Student: The target is a DUF4625 domain-containing protein from Bacteroidota.

Target sequence: MKAVRMKAKLLIISTILLAVAACKKDTYTTKPQLTFKSVNGTSFGLNSAIIFSIEFTDKEGDIQDSIWVQKVTKTNGCTNFSDRVKIPSFTATNNLKGTFEIGYSTGNIPNSNYTVIPICSRTDTCFFRFWASDLAKNKSDTVVSPDIIIRR

Starting nanobody: EVQLLESGGGEVQPGGSLRLSCAASGSTFSIFAMSWYRQAPGKQREWVSTISYPGITEYAESVKGRFTISRDNAKNTLYLQMSSLRAEDTAVYYCARSGPVYIIGGTDPDYWGQGTLVTVKP

All structures and binding effects here are computed, not measured, and may be mistaken.

Compared with the start, does P54T+I104L improve binding?

Tutor: Yes, predicted binding improves, making this the baseline. With chains numbered sequentially, binder position 54 in CDR2 only grazes target Glu101, before and after. In CDR3, Leu104 loses isoleucine's backbone hydrogen bond and packing with target Thr99, while binder Asp110 gains a hydrogen bond to target Asn113. These contacts don't clearly explain the gain, and neither swap can be credited alone.

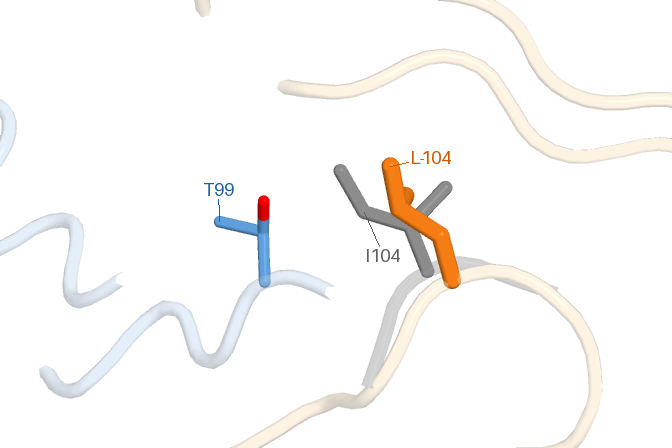
I104L beside target Thr99, with the old side chain gray, the new one orange and the target blue. The close-ups each come from a single predicted structure, whose polar contacts are dashed; only those that persist from model to model count as bonds in the text.

Student: Does Y53L raise, lower or preserve binding?

Tutor: It raises predicted binding and joins the baseline. Leu53 still rests against target Ile51 and Glu101, but gives up Asn40 and a hydrogen bond to Ile51. The pose shifts: CDR1 loses backbone bonds to target Asn111 and Tyr114, while binder Leu53 and Thr54 both hydrogen-bond to target Glu101. The smaller side chain may let CDR2 settle against that strand.

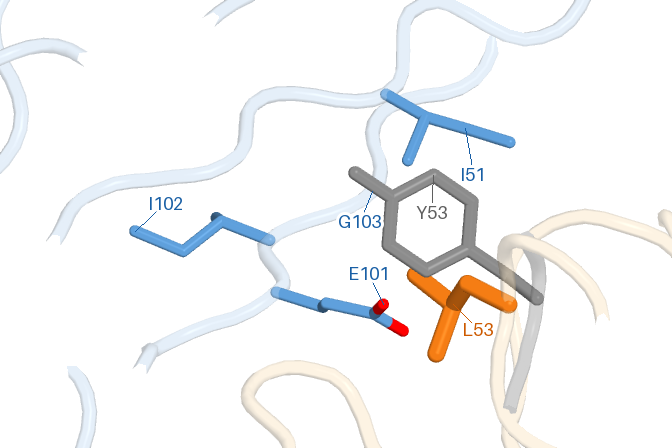
Y53L near target Ile51 and Glu101, with the old binder laid onto the new pose.

Student: Does I31L push affinity up or down?

Tutor: Far down, in the prediction. Binder Ile31 in CDR1 sits against target Ala49 and Gly103, whereas leucine yields no reliable pose. Isoleucine's branching may fit these small residues better.

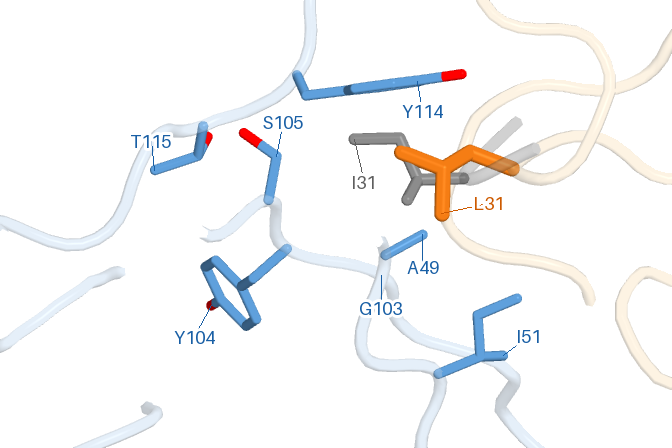
I31L among target residues including Ala49, Gly103 and Tyr104.

Student: Does F32L+R97E bind better than the baseline?

Tutor: No, predicted binding declines sharply. Binder Phe32 leans on target Tyr114, which binder Arg97 only brushes. The variant cannot be placed with confidence, and either swap could be responsible.

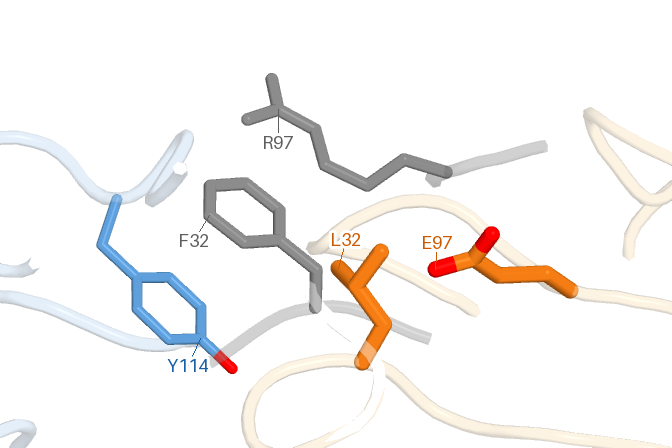
F32L+R97E beside target Tyr114.

Student: What does L53F do to binding?

Tutor: It greatly lowers modelled binding. Phe53 reaches target Asn40, as tyrosine did, and the pose shifts, restoring the earlier CDR1 bonds. Binder residues 52 to 54 lose hydrogen bonds to target Glu101, suggesting that an aromatic ring here holds CDR2 out of position.

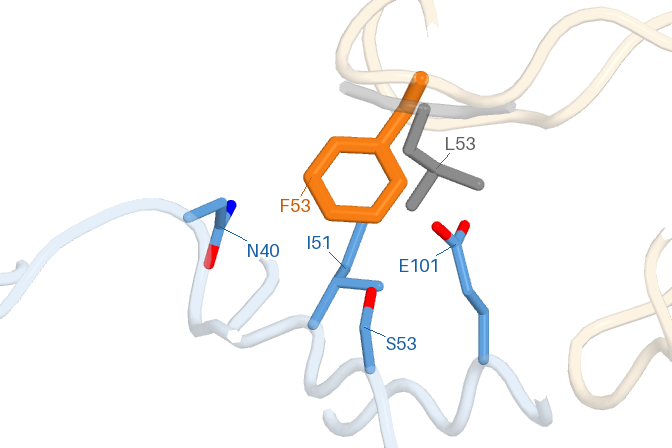
L53F near target Asn40, Ile51 and Glu101, with the old binder laid onto the new pose.

Student: Which way does I103T move affinity?

Tutor: Up, by prediction, so the swap is kept. In CDR3, Thr103 stays against target Phe90 and Phe100, lets go of Phe56 and Pro88, and adds a hydrogen bond to the Thr99 backbone. Binder Thr28 also gains packing with target Ser105. Threonine seems to suit a spot where aromatic rings border an available backbone group.

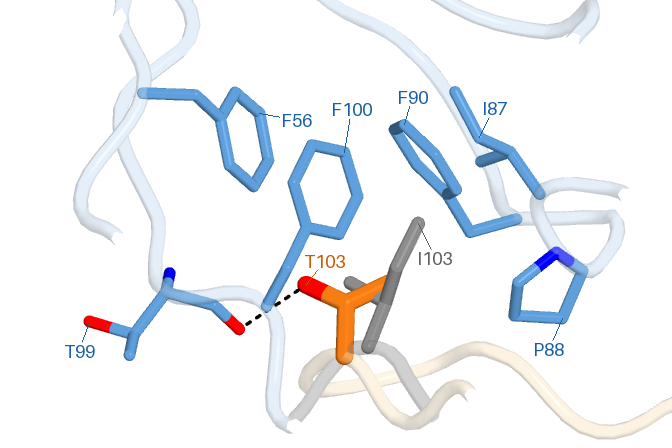
I103T among target Phe56, Pro88, Phe90, Thr99 and Phe100.

Student: Does F32D improve on this baseline?

Tutor: No, computed binding is much weaker. Asp32 hardly reaches target Tyr114, and the pose shifts, costing binder Thr28 its hold on target Ser105 despite new contacts elsewhere. A short, charged side chain is probably a poor substitute for the ring's packing.

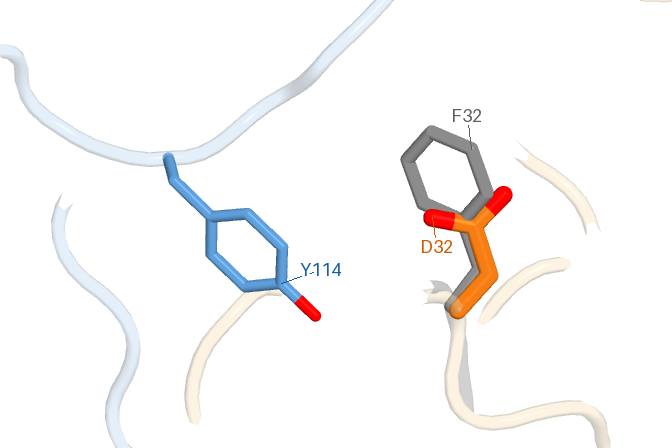
F32D beside target Tyr114, with the old binder laid onto the new pose.

Student: Does S98I+L104V raise, lower or preserve binding?

Tutor: It roughly preserves predicted binding, so the baseline stays. Before and after, binder position 98 has no lasting target contact and 104 only skims target Phe90. Binder Thr107 gains a backbone bond to target Ser89, perhaps offsetting packing lost by binder Thr28 and Leu53.

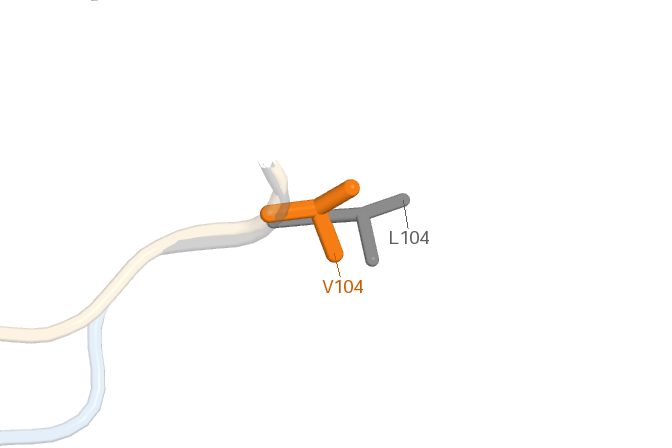
L104V, with no target residue close enough to draw.

Student: On the present baseline, does I31L send affinity up or down?

Tutor: Steeply down again, as modelled. Leu31 keeps target Ala49 but trades Gly103 and Tyr104 for Ile109 and a backbone bond to Tyr114. In the shifted pose, binder Thr28 loses target Ser105. Since leucine and isoleucine are the same size, shape appears to matter here.

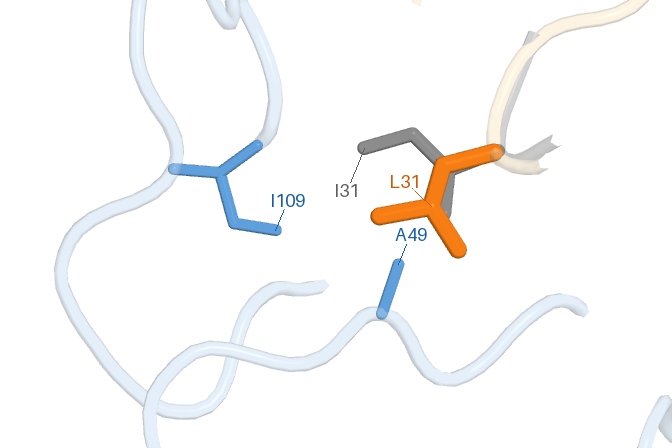
I31L near target Ala49 and Ile109, with the old binder laid onto the new pose.

Student: Is binding better with I56L?

Tutor: No, it is predicted to be on a par, and Ile56 stays. Either side chain at this CDR2 position only brushes target Glu101, so there is probably little to gain or lose.

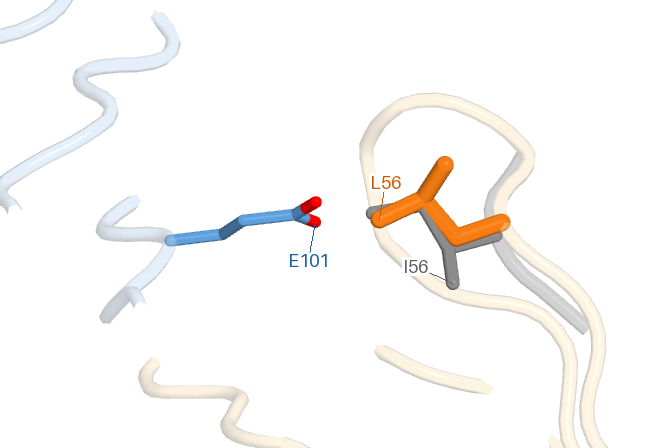
I56L beside target Glu101.

Student: How does F32W affect binding?

Tutor: It lowers expected binding severely. Trp32 loses phenylalanine's packing with target Tyr114 and finds no steady replacement, while binder Leu53 loses target Ile102. Being aromatic is apparently not enough, and the larger ring may not fit.

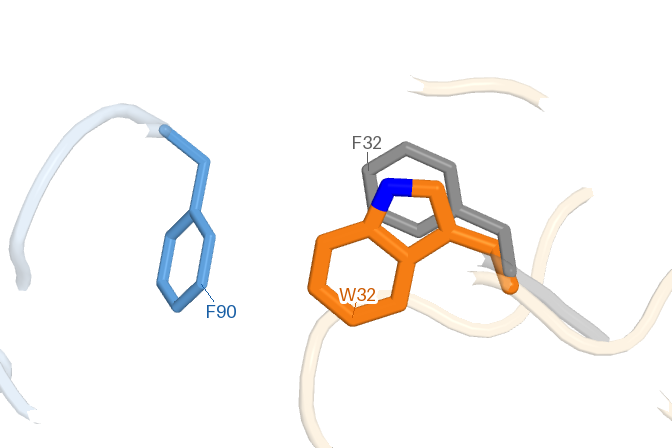
F32W with target Phe90, the old binder laid onto the new pose.

Student: Does P100W+D108S push affinity up or down?

Tutor: Far down, the prediction says. In the baseline, binder Pro100 makes a backbone bond with target Gly103, while binder Asp108 lies against target Pro88 and Ser89 and hydrogen-bonds to the latter's backbone. No dependable pose emerges for the variant, and this step cannot separate the two swaps.

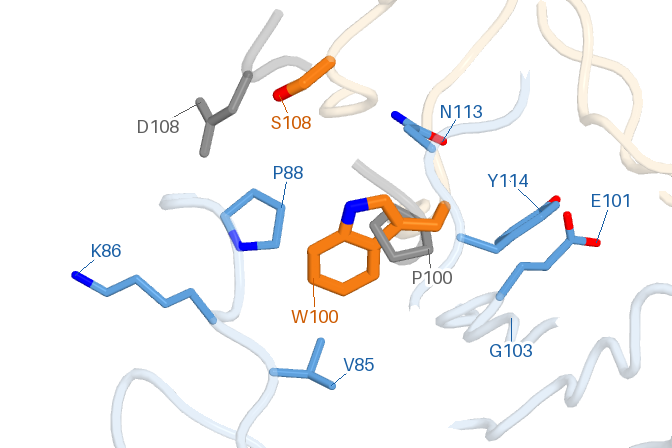
P100W+D108S near target Val85, Pro88, Gly103 and Tyr114.

Student: Does T54H bind better than the baseline?

Tutor: No, predicted binding falls a long way. Binder Thr54 nestles against target Glu101, hydrogen-bonding through both backbone and side chain. Histidine leaves the pose uncertain, plausibly because its bulky ring cannot reproduce the small hydroxyl's geometry.

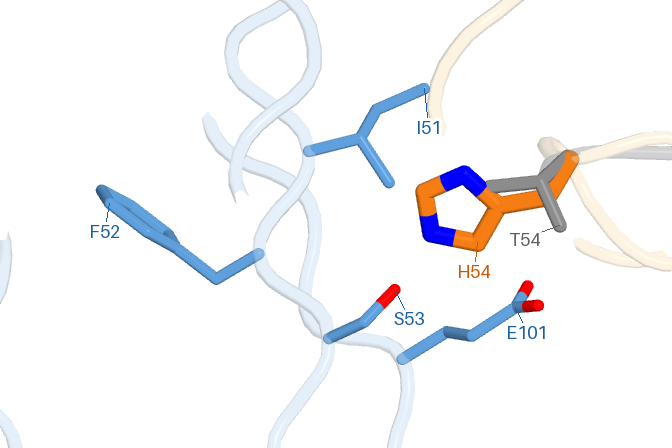
T54H near target Ile51, Ser53 and Glu101, with the variant laid onto the earlier pose.

Student: With binder Thr103 in place, does L53F raise, lower or preserve binding?

Tutor: Again it lowers computed binding greatly. Phe53 picks up target Asn40 but loses Ile102 and the backbone bond to Glu101. The pose shifts, and CDR1 loses contacts with target Ser105 and Gly103. This supports the idea that a ring here changes how the whole binder sits.

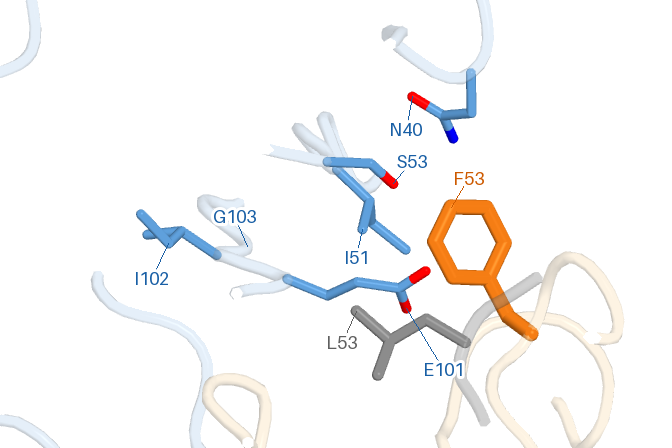
L53F among target Asn40, Ile51, Glu101 and Ile102.

Student: Where does Y102L+T107R take affinity?

Tutor: Sharply down, by prediction. Binder Tyr102 pairs backbones with target Glu101 and packs against it, while binder Thr107 only grazes target Pro88 and Ser89. The variant has no trustworthy pose. Losing tyrosine is a plausible cause, but arginine could contribute.

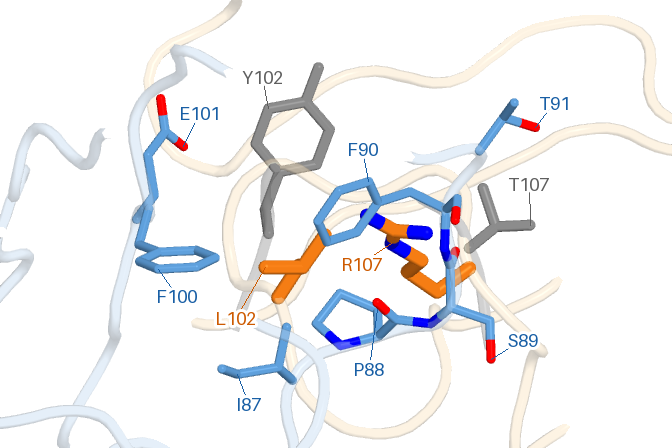
Y102L+T107R near target Pro88, Ser89 and Glu101, with the variant laid onto the earlier pose.

Student: Does G99F+Y102R improve binding?

Tutor: No, modelled binding is far poorer, with no convincing pose. The binder loses the ring that lies against target Glu101. Binder Gly99 has no steady target contact, but glycine may permit a loop shape that phenylalanine cannot, so either swap might be at fault.

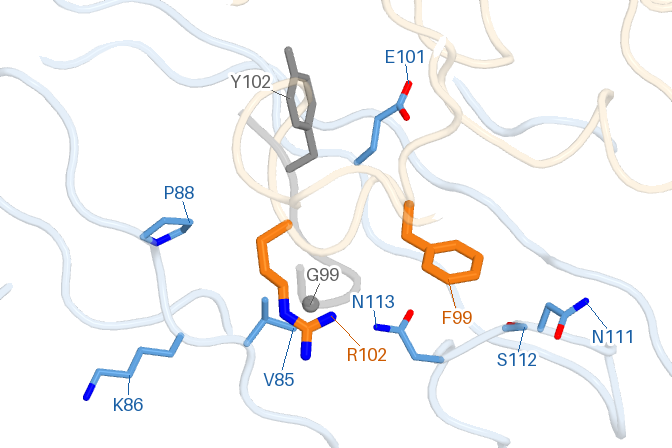
G99F+Y102R near target Val85, Glu101 and Asn113.

Student: What does Y102P do to binding?

Tutor: It lowers predicted binding drastically, leaving no reliable pose. Proline lacks both the aromatic ring and a backbone NH, so it probably disrupts packing and backbone pairing with target Glu101.

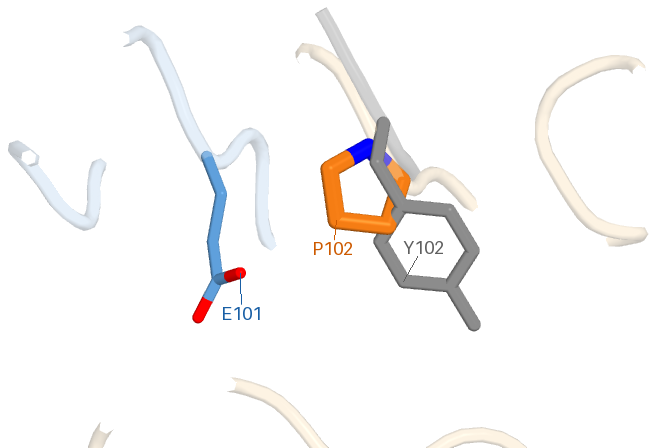
Y102P beside target Glu101.

Student: Which design is best overall?

Tutor: The one carrying Y53L+P54T+I103T+I104L. It is predicted to bind far better than the start, with moderate confidence in its interface.

Its sequence: EVQLLESGGGEVQPGGSLRLSCAASGSTFSIFAMSWYRQAPGKQREWVSTISLTGITEYAESVKGRFTISRDNAKNTLYLQMSSLRAEDTAVYYCARSGPVYTLGGTDPDYWGQGTLVTVKP

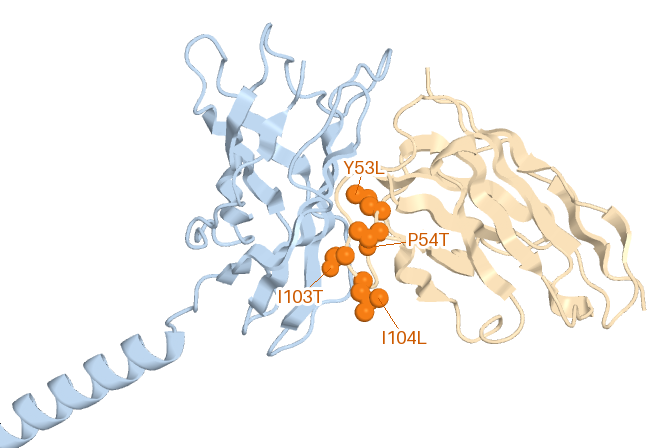
The final complex, with the target pale blue, the binder pale orange and side chains that differ from the start as orange spheres.

Student: So what does this target want from a binder?

Tutor: The predictions favor a grip on the target strand from Thr99 to Ser105. Binder Pro100 and Tyr102 pair with its backbone, and threonine at binder position 103 combines a hydrogen bond with packing against aromatic rings. In CDR2, they favor the small hydroxyls of Ser52 and Thr54 around target Glu101, with leucine between them.

In CDR1, they favor isoleucine at 31 against target Ala49, Gly103 and Tyr104, and phenylalanine at 32 against target Tyr114. Binder Thr28, Val101 and Asp108 add contacts, though no step tests them alone. Lightly engaged binder positions 56 and 104 appear to tolerate similar aliphatic side chains.

In the binder, the predictions argue against leucine at 31, aspartate or tryptophan at 32, aromatic rings at 53, histidine at 54 and proline at 102.